The surface this binder covers is mostly a helical stretch of a DUF4168 domain-containing protein from Flavobacteriaceae. Leucines lie toward one end, small residues run through the middle and lysines mark the far end, with a proline, serine and methionine from later in the chain forming a neighboring patch.

The target sequence is: MKNTFILLCLVFSFSLNAQDLKSLTKSASETTEEVGKTSFIEKFAGDQVKQLARKLSLSDKQQAMVSDLVVSQLKTEKFQNLISSFSPSQLMGSKAQTKIANSLMKSEGFNSGLDKVLSDEQKKMLH

The starting design, a 64-residue minibinder, is: SDDDSGGDDDDDNLRFIRYNMNVASQIIRQLRAAIAQASGADLRDARRVYNKVLSWYNDLRSKL

Predicted starting complex, target first:
């Protein structure tokens, strides 16, 4: 519960004039993409940690470390570009989530990080 | 007897859905009001973004 549901609210004053619609449209579009992406990263990382925890019997400490690892990988330029290629609606679907998960599992940065967290027995179970 | 939180996945998923629906509904209300008061070249782009956010909201609602 302590992880951030930091709400990035749309902060607008209605003003009476000219260009308000263009600025509002831009802010609305940017906030939609940012909120969709940010909330997706948190939910997706949680889902990946739960799947790995079941498969590998991760301790609570290992789950926290894997969660941080997944989030850090998703914040790299490669994964930000991949996530941003999907709309917020698409990110809710299995197609986008499977593509991102497959890319994560193939990522050298992720696998290298996992090797530092997992026991030798857990590494064998992964392969 | 220990309490079991067997619904943790459901709670997290509902919190995710509700958070995003709240943001989407705020954007929808603001865009709708601004579109209603506007005329001119910016309307097409505003309606396009409005429809995208509405689609997102409806997808979220369908998962409740």
């Amino acid at each position: 519960m302590k992880n951030t549901f930091i709400l990035l609210c749309l902060v607008f004053s209605f003003s009476l004039n000219a260009q308000d619609l263009k600025s509002l449209t831009k802010s609305a579009s940017e906030t939609t993409e940012e909120v969709g992406k940010t909330s997706f990263i948190e939910k997706f990382a949680g889902d990946q940690v739960k799947q790995l925890a079941r498969k590998l019997s991760l301790s609570d400490k290992q789950q926290a470390m894997v969660s941080d690892l997944v989030v850090s990988q998703l914040k790299t330029e490669k994964f930000q570009n991949l996530i941003s290629s999907f709309s917020p609606s698409q990110l809710m679907g299995s197609k986008a989530q499977t593509k991102i998960a497959n890319s994560l599992m193939k990522s050298e940065g992720f696998n290298s990080g996992l090797d530092k967290v997992l026991s030798d027995e857990q590494k064998k179970m992964l392969h | 007897s220990d309490d079991d939180s067997g619904g943790d996945d459901d709670d997290d998923n509902l919190r995710f859905i509700r958070y995003n629906m709240n943001v989407a509904s705020q954007i929808i209300r603001q865009l709708r009001a601004a579109i209603a008061q506007a005329s001119g070249a910016d309307l097409r782009d505003a309606r396009r973004v409005y429809n995208k956010v509405l689609s997102w909201y409806n997808d979220l609602r369908s998962k409740l």

None of these binders has been made or tested, so every structure and outcome here is a computed prediction.

The binder lays two helices against the target. Its first helix runs from the target's Lys50 past Ser39 and Val35 to Leu24, and its second returns from the target's Leu21 past Thr32 to Ser89 and Met92. Each step applies a few substitutions to the best design so far, the incumbent, and is judged against it.

What would you expect from applying D12E+R18Y+S55E to the starting design? Stronger binding, according to the prediction. On the binder's first helix, Glu12 keeps the salt bridge that aspartate makes with target Lys50, while position 18 has no steady contact either way. On the second, Glu55 rests against target Ser89, which the shorter serine only grazes. That extra reach may help, though the credit cannot be divided. All three substitutions carry forward.

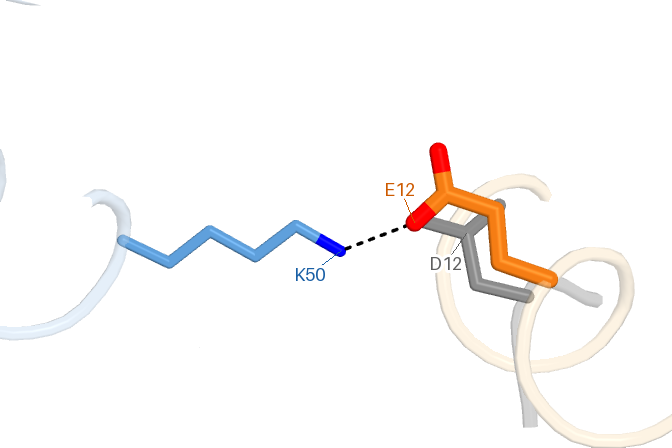
D12E beside target Lys50, with the old side chain in gray, the new one in orange and the target residue in blue. The close-ups each come from a single predicted structure, whose polar contacts are dashed; some don't hold up in repeat predictions, and the text doesn't count them.

What is the verdict on N20V+V49P: tighter, looser or the same? Much looser, as modelled, with no reliable placement on the target. Valine cannot supply the side-chain hydrogen bond from binder Asn20 to target Ser39. Proline, replacing a valine nestled against target Thr25, Ala28 and Ser29, probably also disrupts the second helix.

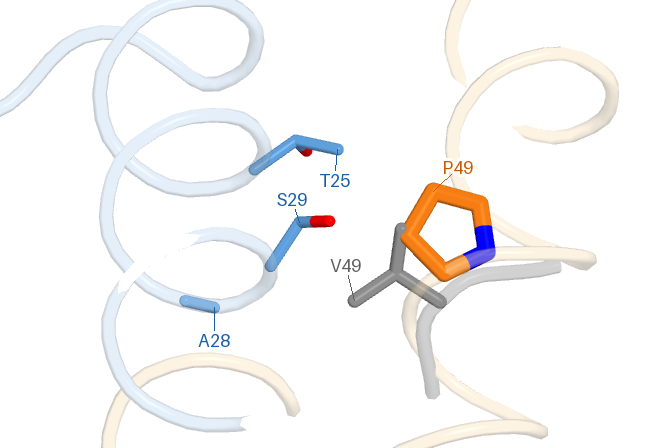
V49P overlaid on the earlier pose, with target Thr25, Ala28 and Ser29.

Does R15I+V23L+D59Y reduce binding? Yes, predicted binding falls sharply. Binder position 15 stays out of contact, and Leu23 still meets target Val35. Tyr59 trades a hydrogen bond to target Ser89 for packing there and on Met92, plus hydrogen bonds to the target backbone. However, binder Ile27, Glu55 and Trp56 all lose contacts, so the added bulk may disturb the fit elsewhere.

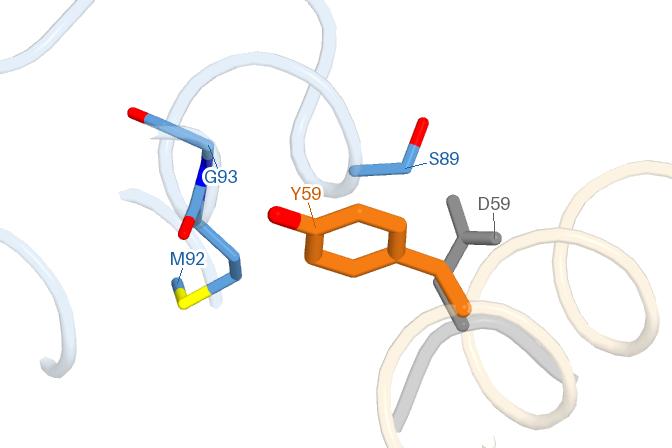
D59Y with target Ser89, Met92 and Gly93.

Is R15L+Q26A+L31Y likely to strengthen binding? No, it is predicted to weaken it greatly, and no convincing complex forms. Of these binder positions, only 31 has steady contacts in the incumbent, against target Leu24 and Ala28. Tyrosine may be too large for that spot, although the other substitutions could contribute.

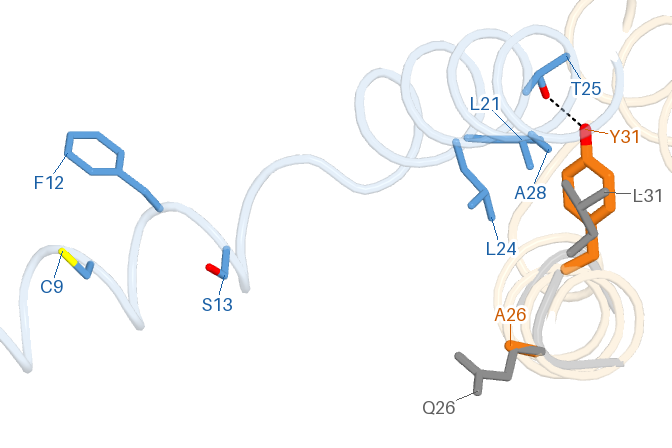
L31Y and Q26A, with target residues including Leu24, Thr25 and Ala28.

Is A34G+L43R an upgrade over the incumbent? No, it is a sideways move in predicted binding. Binder position 34 only skims the target before and after. Arg43 gives up most of leucine's contact with target Leu21, and binder Asp42 slips off that residue too. This end seems to tolerate some loosening, but the incumbent stays.

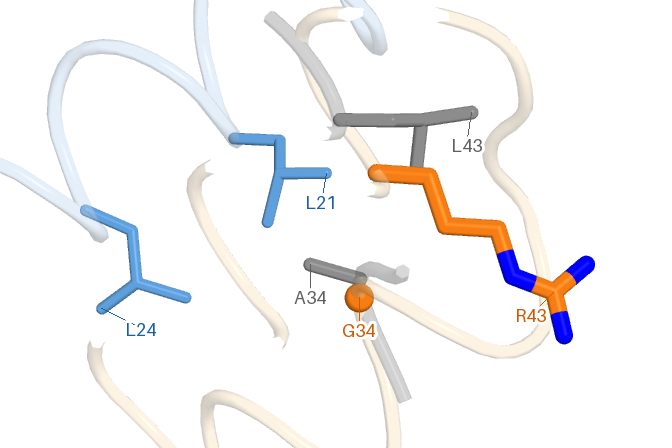
A34G and L43R with target Leu21 and Leu24.

What should we expect from N13D+Q26R+L43R? Roughly unchanged binding in the model. Binder Asp13 adds a salt bridge to target Lys43 but also sits near target Asp47, so attraction and repulsion may cancel. On the binder, Arg26 finds no steady partner, and Arg43 again only brushes target Leu21. Nothing is kept.

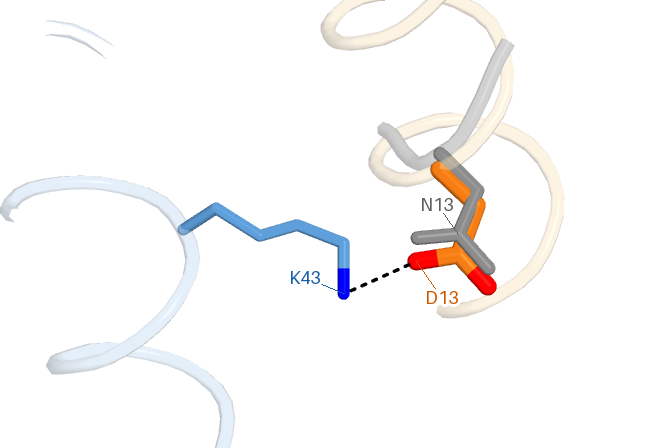
N13D beside target Lys43.

Tighter, looser or the same with F16Y+I27T+E55R? About the same, by prediction. Binder Tyr16 holds on to target Ser39 and Lys43 but leaves Met92, Thr27 keeps target Ala28 but leaves Thr31, and Arg55 hardly reaches target Ser89. The thinner contacts do not explain why binding holds, and the incumbent remains.

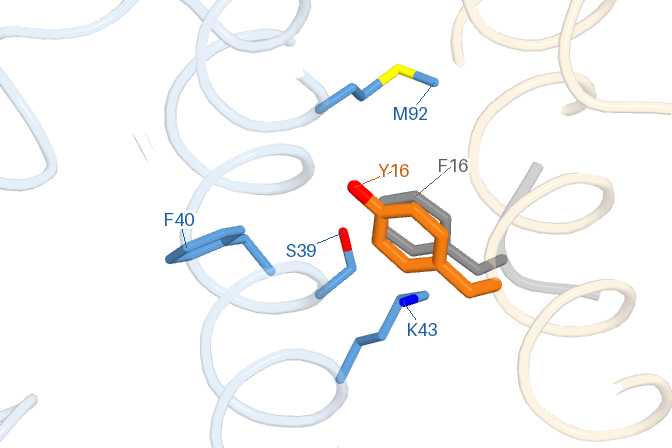
F16Y with target Ser39, Phe40, Lys43 and Met92.

Does S1A+N20T+L43I reduce binding? Yes, the computed loss is large. Binder position 1 is in a loop without steady contact, and Ile43 largely withdraws from target Leu21. Thr20 preserves the hydrogen bond to target Ser39, yet the binder shifts and its Glu12 loses target Lys50. Threonine and isoleucine both branch close to the backbone, which may change how the helices settle.

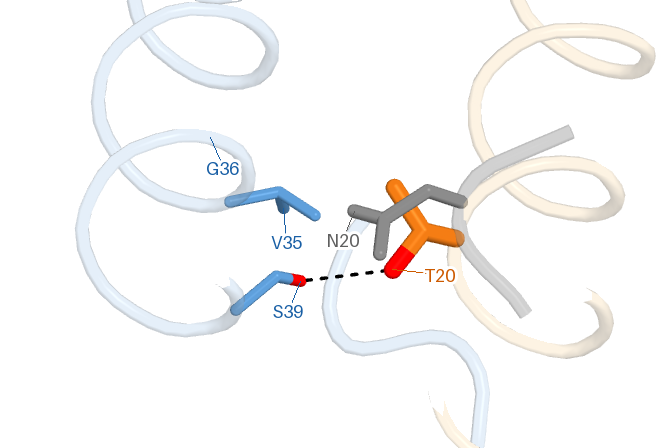
N20T with target Val35, Gly36 and Ser39.

Is E12D+I27L+D59F likely to strengthen binding? No, the prediction is far weaker. Binder Asp12 and Leu27 keep their predecessors' partners, while Phe59 replaces a hydrogen bond with packing against target Ser89 and Met92. Along the second helix, however, Val53, Glu55 and Lys63 lose their hold on the target. As with tyrosine, a ring at 59 may unseat its neighbors.

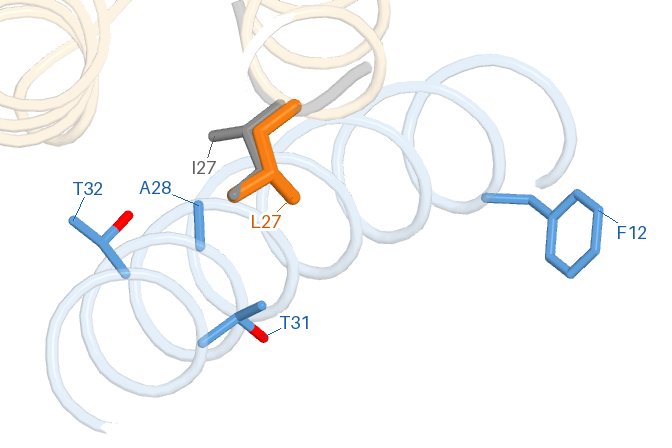
I27L with target Phe12, Ala28, Thr31 and Thr32.

Would I27F+L43F+A46R be an upgrade? No, it is a steep predicted downgrade, leaving the binder's placement uncertain. In the incumbent, Ile27 fits against target Ala28 and Thr31, while Leu43 and Ala46 meet target Leu21. Every replacement is larger, so crowding is a plausible cause.

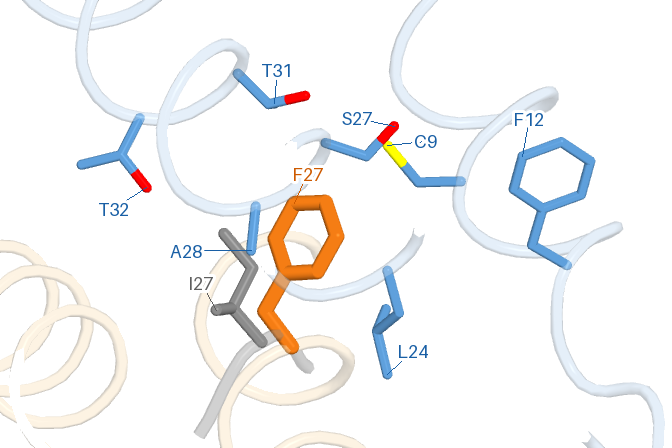
I27F with target residues including Ala28, Thr31 and Thr32.

What would you expect if the binder received Y19F+D59L? Expect stronger binding. Without its hydroxyl, binder residue 19 touches target Val35 more lightly. Leu59 gives up aspartate's hydrogen bond to target Ser89 and lies against both Ser89 and Met92. Leucine plausibly suits the greasy methionine without the bulk of a ring, though neither substitution is tested alone and binder Phe16 and Glu55 lose some packing. Both substitutions join the incumbent.

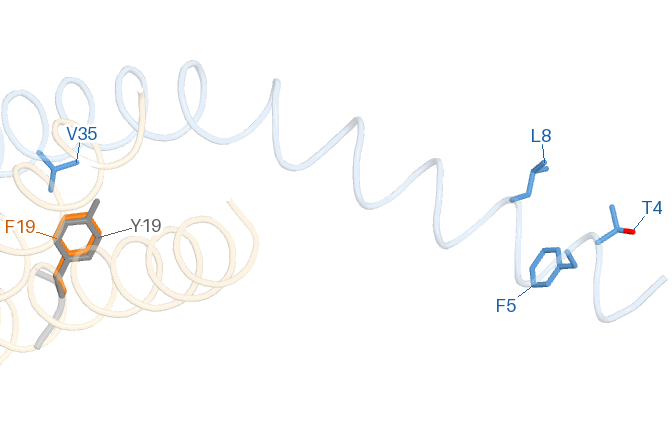
Y19F with target Thr4, Phe5, Leu8 and Val35.

Is the verdict on E12D+K52T tighter, looser or the same? Much the same, as computed. Either acid at binder position 12 pairs with target Lys50. Thr52 drops the salt bridge that lysine makes with target Glu33, suggesting that this pair adds little, as is common for charges exposed to water. The incumbent stands.

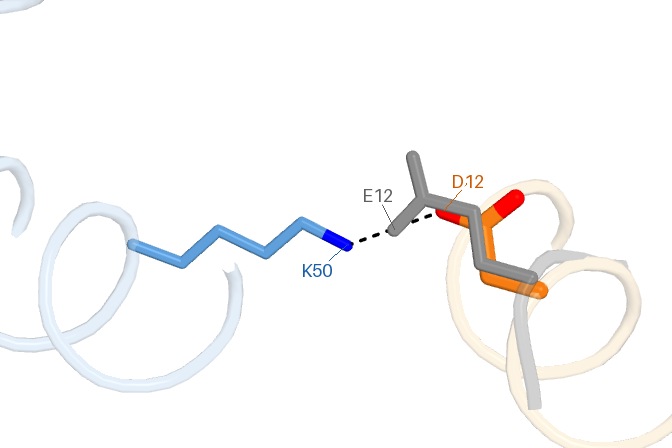
E12D beside target Lys50.

Does V23D+L31D reduce binding? Yes, severely in the prediction, which yields no dependable bound arrangement. Binder Val23 normally covers target Val35, and Leu31 covers target Leu24 and Ala28. Aspartates would have to shed water against these nonpolar side chains, a likely source of the penalty.

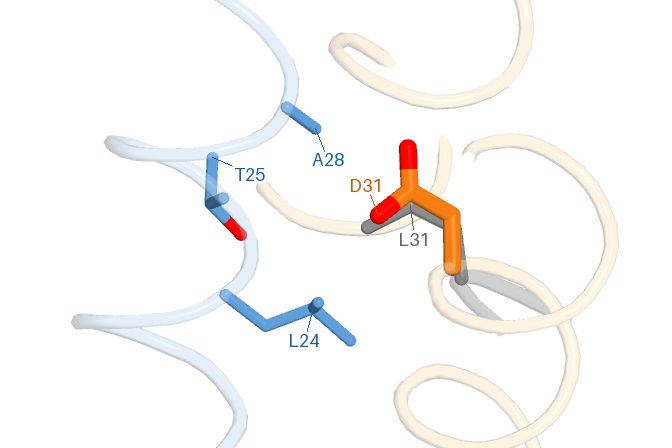
L31D overlaid on the earlier pose, with target Leu24, Thr25 and Ala28.

Is F16Y+Q30Y+L59F likely to strengthen binding? No, modelled binding is much weaker. Binder Tyr16 adds target Phe40 and Met92 to its contacts, Tyr30 adds target Phe14, and Phe59 keeps leucine's partners, although binder Trp56 leaves target Gly36. These mostly richer contacts do not explain the drop, but an aromatic residue at 59 again accompanies it.

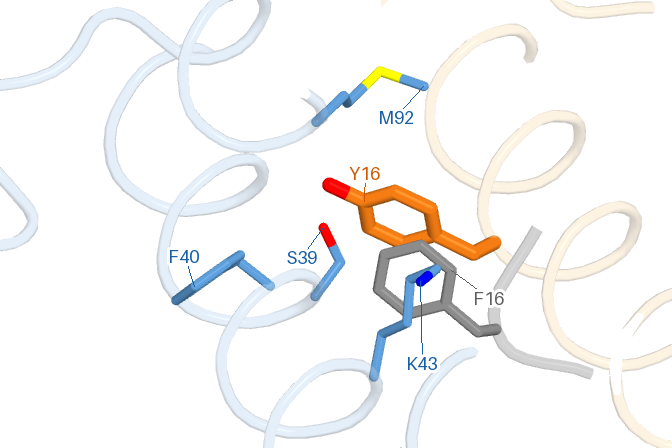
F16Y among target Ser39, Phe40, Lys43 and Met92.

Is F19M+I35A+D42S an upgrade over the incumbent? No, it is a major downgrade in predicted binding. Binder positions 19 and 35 make only glancing contact before and after. The clearest change is at 42, where serine loses aspartate's packing against target Leu21 and Lys22. Removing a negative charge near that lysine may hurt too, but the contacts only partly account for so large a loss.

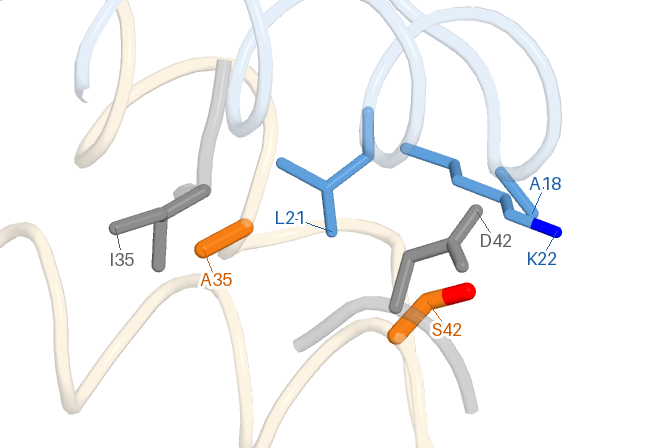
D42S and I35A with target Ala18, Leu21 and Lys22.

What would you expect of I27N+I35Y+E55N? Expect weaker binding. Binder Asn27 forms hydrogen bonds to target Thr31, Thr32 and the Ala28 backbone, Tyr35 settles onto target Leu21, and Asn55 falls out of contact. Elsewhere, contacts are both gained and lost. The new hydrogen bonds may not repay the cost of burying a polar amide in isoleucine's place.

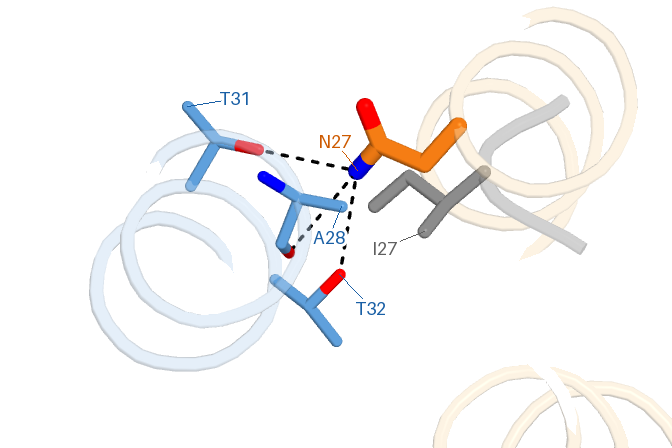
I27N with target Ala28, Thr31 and Thr32.

Tighter, looser or the same for F16T+D45L+A46S? Essentially the same in the model. Binder Thr16 surrenders the ring's packing against target Ser39 and Lys43. Meanwhile, target Thr25 gains packing from binder Leu45 and a hydrogen bond from Ser46. Gains on one helix may offset losses on the other, and the incumbent is retained.

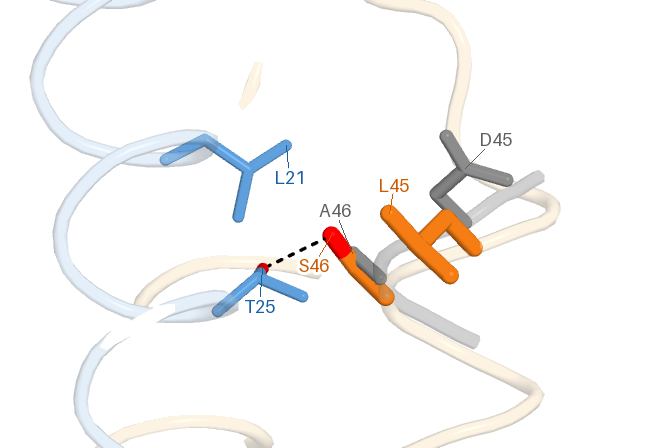
A46S and D45L with target Leu21 and Thr25.

Does N13D+F16D+W56L reduce binding? Yes, by a wide predicted margin. Neither new aspartate holds a target contact. Binder Trp56 spans target Thr32, Gly36 and Pro88, with a backbone hydrogen bond to Ser89, whereas leucine reaches only Thr32 and Val35. The binder shifts and its Asp9 loses the salt bridge to target Lys50, perhaps because both large rings are gone at once.

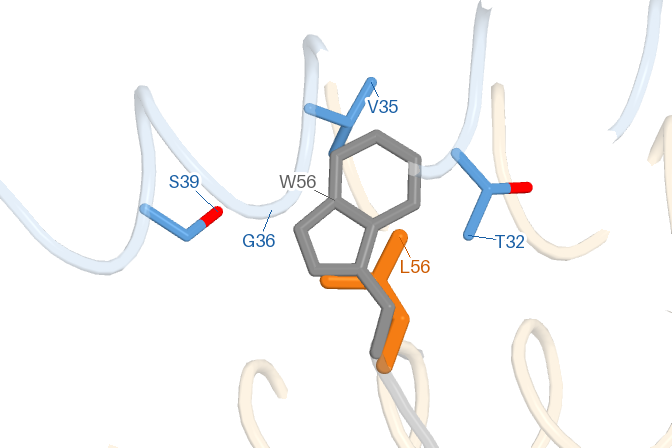
W56L with target Thr32, Val35, Gly36 and Ser39, the old binder overlaid on the new pose.

Is F19M+L31I+Q37F likely to strengthen binding? No, it is expected to weaken it substantially. Binder Ile31 keeps target Ala28 but loses Leu24, Met19 only grazes target Ser39, and Phe37 has no steady partner. Leucine's shape may matter at 31, though F19M also appears in an earlier large loss and could share the blame.

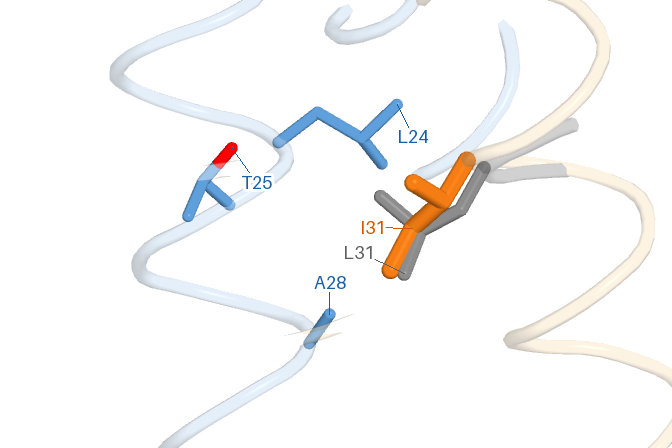
L31I with target Leu24, Thr25 and Ala28.

The best design overall carries D12E+R18Y+Y19F+S55E+D59L and is predicted to bind better than the start, with a confidently modelled interface.

Its sequence is: SDDDSGGDDDDENLRFIYFNMNVASQIIRQLRAAIAQASGADLRDARRVYNKVLEWYNLLRSKL

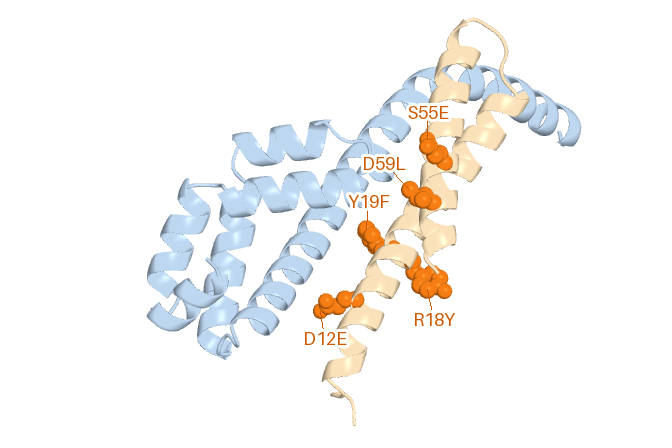
The final complex, with the target in pale blue, the binder in pale orange and side chains that differ from the start as orange spheres.

For this target, the predictions favor a closely fitted, nonpolar center. On the binder's first helix, that means Val23, Ile27 and Leu31 along the target's stretch from Val35 to Leu24. On the second, Ala46, Val49 and Val53 line the interface, while Trp56 bridges toward target Pro88. At binder position 59, leucine is the favored partner for target Ser89 and Met92. Since substitutions always arrive in groups, each preference is an inference.

Around that center, the favored binder keeps acids at 9 and 12 facing target Lys50, Asn20 bonded to target Ser39, and Asp42 beside target Lys22. Binder positions 16, 43, 52 and 55 accept some variation. The predictions argue against proline within the second helix, charge on the nonpolar contacts at 23 and 31, and aromatic rings at 27, 31 or 59. They favor side chains that fit without displacing their neighbors, even over ones that make more contacts of their own.